Researcher: The target is the LytTR family DNA-binding domain-containing protein from Imperialibacter.

Target sequence: MDNFIFVKTGKSFVKIDSNDLVVIKGLGNYVQLQTTDCQKHTVYKSLKGVIEKLPDDFMRVHNSYIVNIRHIDKVEDNHVFIAGEKISVSSNYRQCLLERIEQHQL

Starting binder sequence: NLFLKKIKKKIENGEDLEEVFSQIFYYEDSLEEEGGGEKTKEDLAEIKELKKLLVKKFLKQEEEEEKKKSQ

Computed backbone of the complex, before any changes:
């Protein structure tokens, strides 16, 4: 479990604090990491490979999406609203997401 | 498939790539609900190729942004 990661972008390794990661989108054998500053980094990794390196705040909500629960704005009608996006939660992930929300519910 | 042909053109032109990613994702979900017909398998194979093309576009954009920062 890491509080930060390095991603290779062209010739550089870019350090990313895990708290700055918002959404991770699956694209075949690649993932696109989206950060709080709206920058995007496309890297050769699977969604499974990425989530194993990230803290427990990151949850898979769809076969193609991982979200950082610290940045979720709301959850409504099996959709996550995050970073101006509306992401449908697949049926396989709905119960896990609800249980995680309940852990933080007042 | 006219929808996938339109998506391919948008990717090739670099147009609306975030919307395109979302459209591919929703279409793929609908195909998985329909099951494994031959037409569905052809569309899933084309979606796999479209995702590769989309990755090339994102990587090229990221490379171009890096070059601008270096100048």
């Amino acid at each position: 479990m890491d509080n930060f990661i390095f991603v290779k972008t062209g010739k550089s390794f870019v350090k990313i604090d895990s708290n700055d990661l918002v959404v991770i989108k699956g694209l075949g054998n690649y993932v696109q990491l989206q950060t709080t500053d709206c920058q995007k980094h496309t890297v050769y990794k699977s969604l499974k490979g990425v989530i194993e390196k990230l803290p427990d705040d990151f949850m898979r909500v769809h076969n193609s999406y991982i979200v950082n629960i610290r940045h979720i704005d709301k959850v409504e009608d099996n959709h996550v609203f995050i970073a101006g996006e509306k992401i449908s939660v697949s049926s396989n992930y709905r119960q896990c997401l609800l249980e995680r929300i309940e852990q933080h519910q007042l | 498939n006219l929808f996938l042909k339109k998506i391919k053109k948008k990717i090739e032109n670099g147009e609306d790539l975030e919307e395109v990613f979302s459209q591919i994702f929703y279409y793929e979900d609908s195909l998985e609900e329909e099951g494994g017909g031959e037409k569905t398998k052809e569309d899933l194979a084309e979606i796999k190729e479209l995702k590769k093309l989309l990755v090339k576009k994102f990587l090229k954009q990221e490379e171009e942004e890096e070059k601008k920062k270096s100048q």

The complexes are predicted structures, and the changes in binding come from a computational model that scores those interfaces; nothing here is measured. The first mutant carries two replacements in the binder's helix 3, Phe58 to Tyr and Leu59 to Phe. How does it compare with the starting design?

Modeller: It is a poorer predicted binder, so the starting design remains the best design so far. There, the binder's Phe58 lies against the target's Leu27 and Gln32, while Leu59 touches the target's Tyr30 and Thr42. The model finds no reliable placement for the mutant, so its new contacts can't be read. One possible reason is that Tyr brings a polar hydroxyl to a largely greasy contact, but the pair was tested together and neither replacement can be singled out.

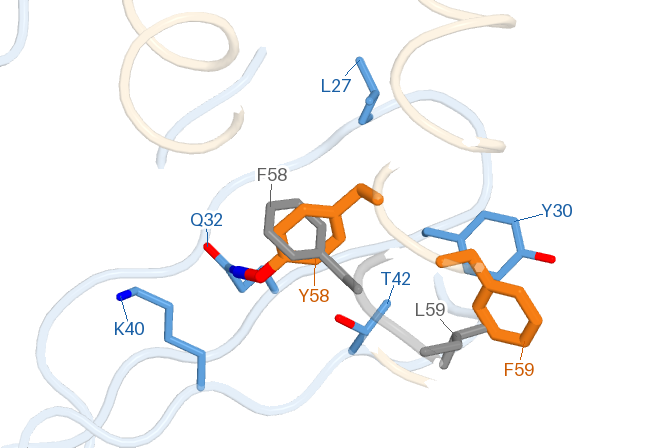
Binder replacements Phe58 to Tyr and Leu59 to Phe, old side chains gray and new ones orange, with target residues including Leu27, Tyr30, Gln32 and Thr42 in blue. Throughout, dashed lines are the polar contacts of just the one model drawn; some don't hold up in repeat predictions, and the text doesn't count them.

Researcher: Next is a single replacement in the binder's helix 2, Phe25 to Leu. What happens?

Modeller: Predicted affinity increases by a large margin, and Leu25 is carried forward in the new best design so far. Phe25 touches the target's His62, Ser64 and Tyr65; Leu25 keeps Ser64 and Tyr65 but gives up His62. The smaller side chain may simply fit better beside Tyr65 while staying hydrophobic. The contacts alone, which shrink, don't account for so large a gain.

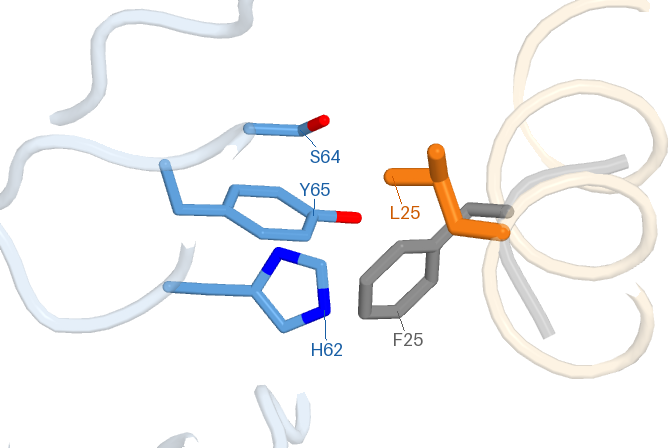
Binder replacement Phe25 to Leu beside target residues His62, Ser64 and Tyr65.

Researcher: With Leu25 in place, the next mutant combines Tyr26 to Trp in helix 2 with Val55 to Phe in helix 3. Where does it land?

Modeller: It scores far below the best design so far, which is kept. Tyr26 has no steady contact with the target at this stage, whereas Val55 sits against the target's Leu27 and Tyr30. The mutant has no dependable predicted pose. Both new side chains are bulkier, and crowding at 55 is a plausible cause, though the test doesn't separate the two.

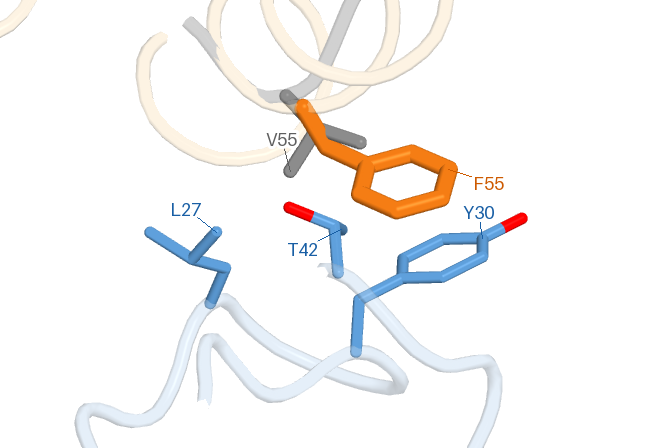
Binder replacement Val55 to Phe, with target residues Leu27, Tyr30 and Thr42.

Researcher: What about Phe3 to Tyr, in the binder's helix 1?

Modeller: Predicted affinity is essentially unchanged, and the best design so far keeps Phe3. Neither Phe3 nor Tyr3 makes a steady contact with the target, so an added hydroxyl there probably has nothing on the target to act on.

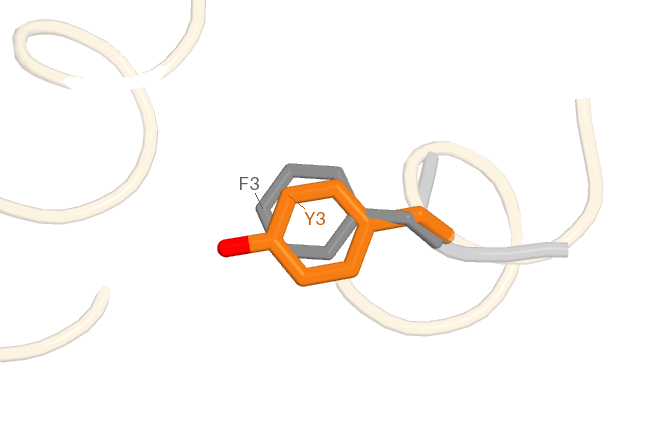
Binder replacement Phe3 to Tyr, with no target residue close enough to be drawn.

Researcher: The next mutant pairs Glu18 to Arg in helix 2 with Lys51 to Gly in helix 3. Does it bind better or worse?

Modeller: It is expected to be a much weaker binder and is not carried forward. In the best design so far, the binder's Glu18 forms salt bridges with the target's Lys25 and Lys40, and the binder's Lys51 lies against the target's Leu27. No trustworthy pose emerges for the mutant. Arg18 would set a positive charge near those lysines, which likely repels them; the loss of Lys51's side chain may also contribute, and the shares are unknown.

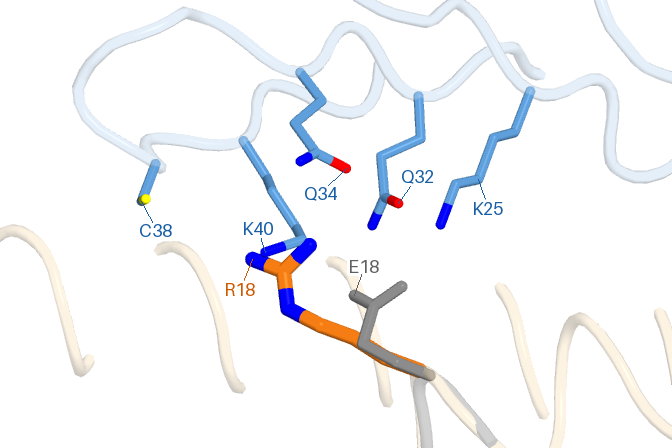
Binder replacement Glu18 to Arg, laid onto the earlier design's pose, with target residues including Lys25, Gln32 and Lys40.

Researcher: Now Phe21 to Gln in helix 2, together with Glu62 to Asn in helix 3. What is the result?

Modeller: The pair is predicted to destabilize the complex strongly, so Phe21 and Glu62 stay. Phe21 rests on the target's Lys25, Gly26, Leu27 and Tyr65. Glu62 touches the target's His41 and Thr42 and hydrogen-bonds to Thr42, including its backbone. The mutant's own contacts can't be read with confidence. Gln is polar where Phe met a partly hydrophobic surface, which may hurt, but Asn62 could be equally to blame.

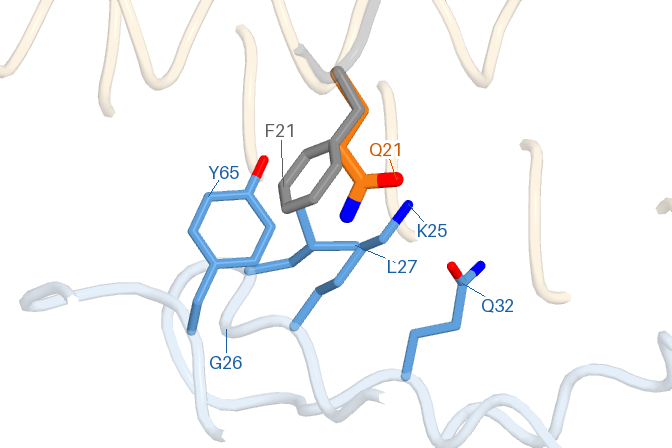
Binder replacement Phe21 to Gln, with target residues Lys25, Gly26, Leu27, Gln32 and Tyr65.

Researcher: A single replacement follows in helix 3, Leu54 to Gln. How does that fare?

Modeller: Predicted affinity decreases sharply, and Leu54 is retained. Leu54 meets the target's Leu27, one hydrophobic side chain against another, and the model can't place the mutant reliably. Because nothing else changes, the loss belongs to this replacement; a polar side chain facing Leu27 is the likely reason.

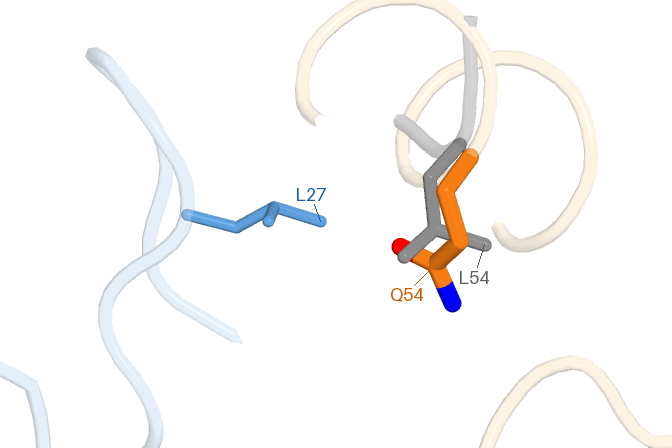
Binder replacement Leu54 to Gln, laid onto the earlier design's pose, beside the target's Leu27.

Researcher: The same position changes again, Leu54 to Lys, this time with its neighbour Val55 to Leu. What does the model say?

Modeller: This mutant is a far poorer predicted binder than the best design so far, which stands. Leu54 contacts the target's Leu27, and Val55 contacts Leu27 and Tyr30; the replacements have no settled pose. A charged Lys at 54 probably suits Leu27 no better than Gln does. What Leu55 adds to the loss can't be told from this pair.

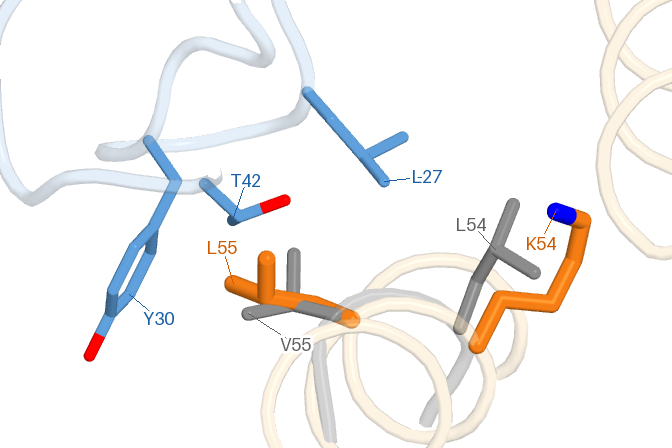
Binder replacements Leu54 to Lys and Val55 to Leu, laid onto the earlier design's pose, with target residues Leu27, Tyr30 and Thr42.

Researcher: Back to helix 2, with Phe21 to Met and Tyr26 to Phe together. Where does this mutant stand?

Modeller: It scores above the best design so far and replaces it, so Met21 and Phe26 are both carried forward. Met21 still touches the target's Lys25 and Leu27, gains Gln32, and leaves Gly26 and Tyr65. Phe26 now reaches the target's Tyr65, Ile87 and Ser88, where Tyr26 had no steady contact. Elsewhere the binder loses Glu18's salt bridge with Lys25, Asp29's hydrogen bond to His62 and Leu54's contact with Leu27. The new hydrophobic contact at 26 may outweigh those losses, but the two replacements aren't tested apart.

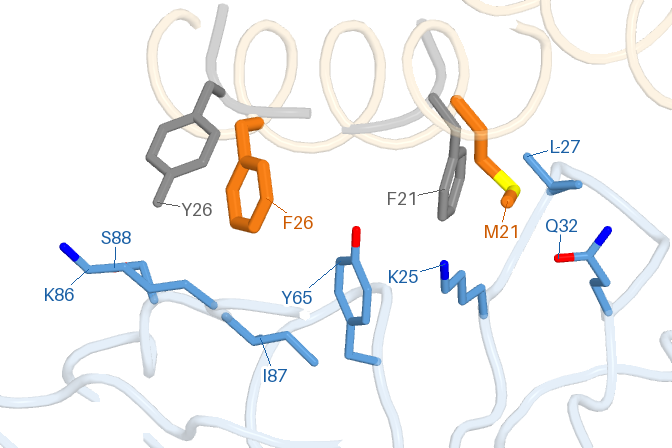
Binder replacements Phe21 to Met and Tyr26 to Phe, with target residues including Lys25, Leu27, Gln32, Tyr65 and Ile87.

Researcher: On that background, Leu25 becomes Val and Glu28 becomes Arg, both in helix 2. Better or worse?

Modeller: Much worse: the mutant is expected to be a far weaker binder, and Leu25 and Glu28 remain. Leu25 lies against the target's Ser64 and Tyr65, while Glu28 only grazes Ser64. No firm pose is predicted for the mutant. Val's shorter side chain may fill the space less well and Arg reverses a charge, but this pair doesn't show which matters.

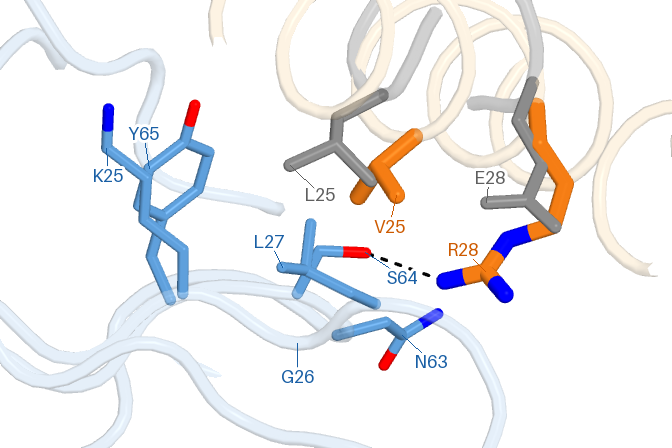
Binder replacements Leu25 to Val and Glu28 to Arg, with target residues including Leu27, Asn63, Ser64 and Tyr65.

Researcher: In helix 3, Glu62 to Tyr comes with Lys69 to Ser. What is the outcome?

Modeller: The complex is predicted to be strongly destabilized, and the best design so far is unchanged. Glu62 touches the target's His41 and Thr42 and hydrogen-bonds to Thr42's side chain and backbone; Lys69 makes only a glancing contact with the target's Gln39. The mutant's pose is too uncertain to interpret. Tyr62 lacks Glu's negative charge and is bulkier, so losing the Thr42 hydrogen bonds is a reasonable suspicion, though Ser69 is changed too.

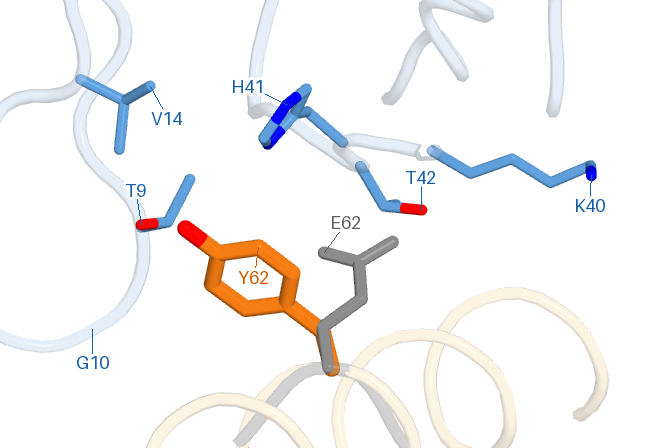
Binder replacement Glu62 to Tyr, laid onto the earlier design's pose, with target residues including Lys40, His41 and Thr42.

Researcher: Glu28 to Arg now appears alone. What does it do?

Modeller: On its own it lowers predicted affinity by a large margin, so Glu28 stays. That shows the replacement is harmful in the model even without Val25 beside it. Glu28's light touch on the target's Ser64 is too little to explain the size of the drop, and the mutant has no reliable pose to add detail. The charge reversal is a candidate cause, no more.

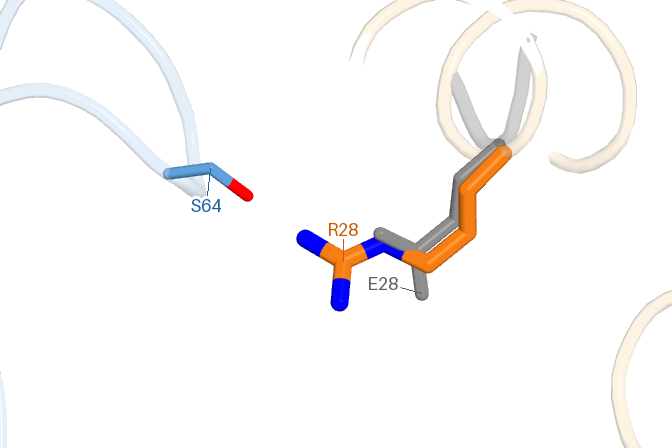
Binder replacement Glu28 to Arg, laid onto the earlier design's pose, beside the target's Ser64.

Researcher: The next mutant has Glu18 to Ser in helix 2 and Val55 to Leu in helix 3. How does it rank?

Modeller: Far below the best design so far, in predicted binding; neither replacement is kept. By this stage Glu18 hydrogen-bonds to the target's Gln32 and forms a salt bridge with Lys40, while Val55 still lies on Leu27 and Tyr30. The model gives the mutant no convincing pose. Ser has no charge to pair with Lys40, which probably costs something, but Leu55 may share the blame.

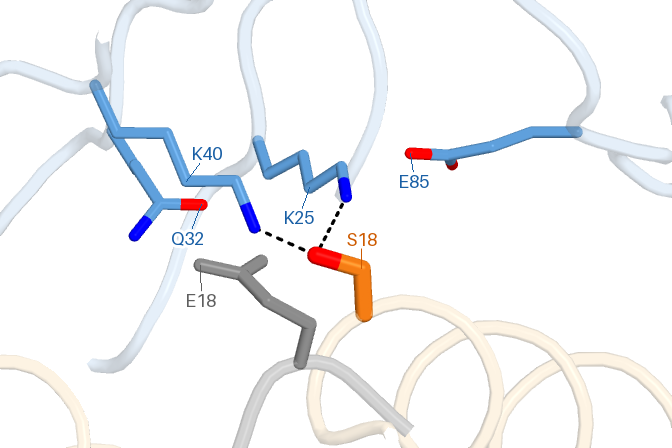
Binder replacement Glu18 to Ser, with target residues Lys25, Gln32, Lys40 and Glu85.

Researcher: Asp29 to Asn, in helix 2, is a single replacement. Does it shift anything?

Modeller: Hardly at all: the mutant is predicted to bind about as well as the best design so far, which keeps Asp29. Asp29 sits against the target's His62. Asn29 does too, and adds hydrogen bonds to His62 and Ser90, while Glu28 gains one to Ser64. In exchange, Phe26 loses its contacts with Ile87 and Ser88. These gains and losses may roughly cancel.

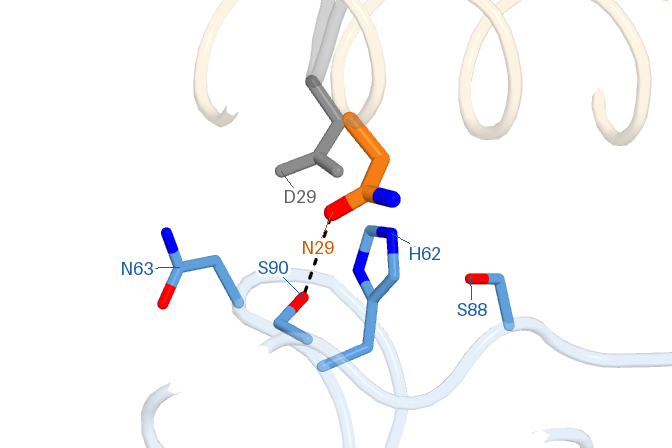
Binder replacement Asp29 to Asn, with target residues His62, Asn63, Ser88 and Ser90.

Researcher: Two serines come next, Leu25 to Ser in helix 2 and Glu62 to Ser in helix 3. What follows?

Modeller: A steep fall in predicted affinity, and the mutant is dropped. Leu25 gives up a hydrophobic side chain that meets the target's Ser64 and Tyr65, and Glu62 gives up the one that hydrogen-bonds to Thr42. No dependable pose is found. Ser is small and uncharged, so it likely replaces neither role well, but the damage can't be divided between the positions.

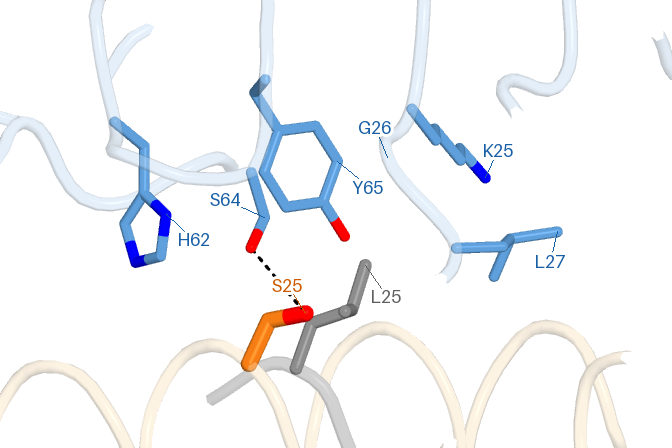
Binder replacement Leu25 to Ser, with target residues including Leu27, His62, Ser64 and Tyr65.

Researcher: Now Ser22 to Asp in helix 2 is joined by Glu66 to Arg in helix 3. Does the pair help?

Modeller: Yes, it is a better predicted binder, and Asp22 and Arg66 enter the new best design so far. Ser22 only brushes the target's Lys25, Tyr65 and Glu85. Asp22 forms a salt bridge with Lys25 and a hydrogen bond to Tyr65, although it also sits near the like charge of Glu85. Arg66 settles against the target's Thr9, where Glu66 made only slight contact, and Asp29 gains a hydrogen bond to Asn63. The opposite charges of Asp22 and Lys25 are a likely source of the gain, but Arg66's share is unknown.

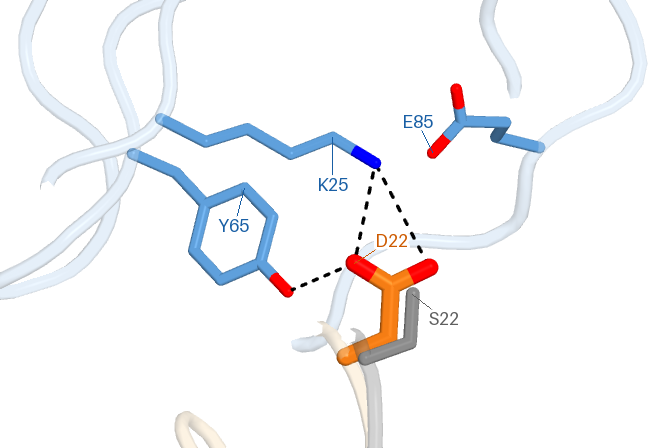
Binder replacement Ser22 to Asp, with target residues Lys25, Tyr65 and Glu85.

Researcher: With those in place, Leu25 to Val is tried alone. What changes?

Modeller: Predicted affinity decreases, so Leu25 is kept. Val25 still touches the target's Ser64 and Tyr65, so the listed contacts at this position don't explain the loss. Around it, Phe26 loses Ile87, and Asp29 exchanges its hydrogen bond to Asn63 for one to His62. Glu62 picks up a contact with Lys40. Val's smaller size may leave the surface less well filled.

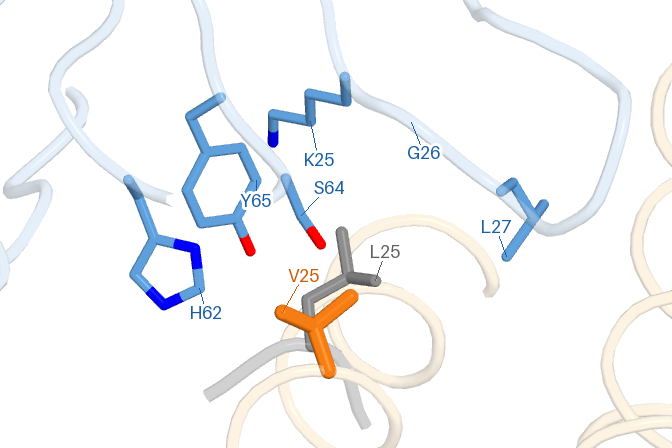
Binder replacement Leu25 to Val, with target residues including Leu27, His62, Ser64 and Tyr65.

Researcher: Another pair reaches both helices, Asp22 to Ala in helix 2 and Val55 to Ala in helix 3. Where does it come out?

Modeller: It is a much poorer predicted binder, and Asp22 and Val55 stay. Ala22 has no steady contact with the target, so the salt bridge with Lys25 and the hydrogen bond to Tyr65 disappear. Ala55 still touches Leu27 and Tyr30. The binder also loses Glu18's hydrogen bond to Gln32, Leu25's contact with Ser64 and Phe26's contact with His62. Losing the charge at 22 looks like the clearer cause, yet the smaller side chain at 55 could matter too.

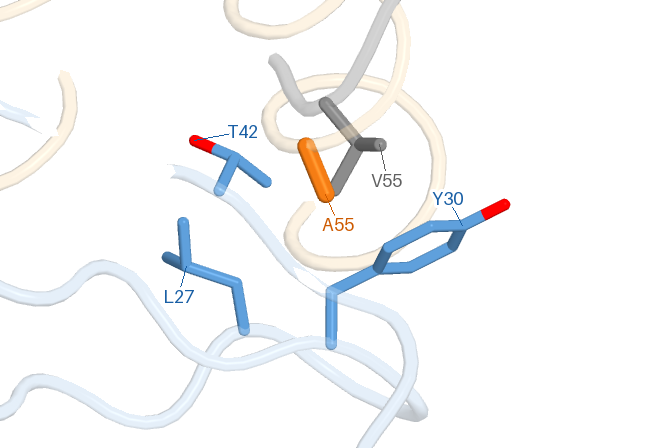
Binder replacement Val55 to Ala, with target residues Leu27, Tyr30 and Thr42.

Researcher: Which design stands at the end, and how does it differ from the start?

Modeller: The overall best is the mutant that brought in Asp22 and Arg66. It carries Met21, Asp22, Leu25, Phe26 and Arg66, and is predicted to bind far more strongly than the starting design.

Final binder sequence: NLFLKKIKKKIENGEDLEEVMDQILFYEDSLEEEGGGEKTKEDLAEIKELKKLLVKKFLKQEEEERKKKSQ

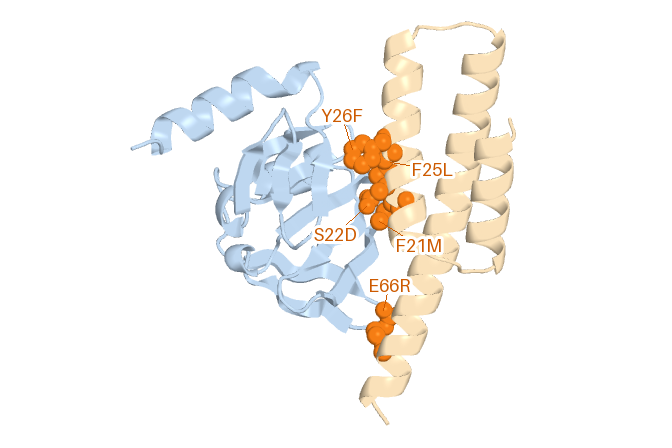
The whole final complex, target pale blue and binder pale orange, with the side chains that differ from the start shown as orange spheres.

Researcher: What does this target want from a binder?

Modeller: The predictions favor two helices working together. On helix 2, position 25 prefers Leu: Phe and Val both score lower in single comparisons, and Ser fails in a pair. Position 26 appears to suit Phe, which reaches the target's Tyr65, Ile87 and Ser88, and position 21 accepts Met over Lys25 and Leu27, though those two arrived together. Negative side chains suit 18 and 22, facing Lys40 and Lys25, with the caveat that both were only tested in pairs. Glu28 is worth keeping, since Arg there is costly even alone, while 29 tolerates Asp or Asn.

On helix 3, the predictions favor hydrophobic side chains at 54, 55, 58 and 59, around the target's Leu27, Tyr30 and Thr42. Gln at 54 is clearly unfavorable on its own. Val is the safest choice at 55, where Phe, Leu and Ala all appear only in losing pairs. Glu62 hydrogen-bonds to Thr42, and every pair that removes it scores far lower. Arg66 came in with a winning pair, so its own value is open.

What to avoid, then, is polar or charged side chains against Leu27, positive charge near Lys25 and Lys40, and extra bulk or trimming where the fit already looks good. Position 3, away from the target, offers little to gain.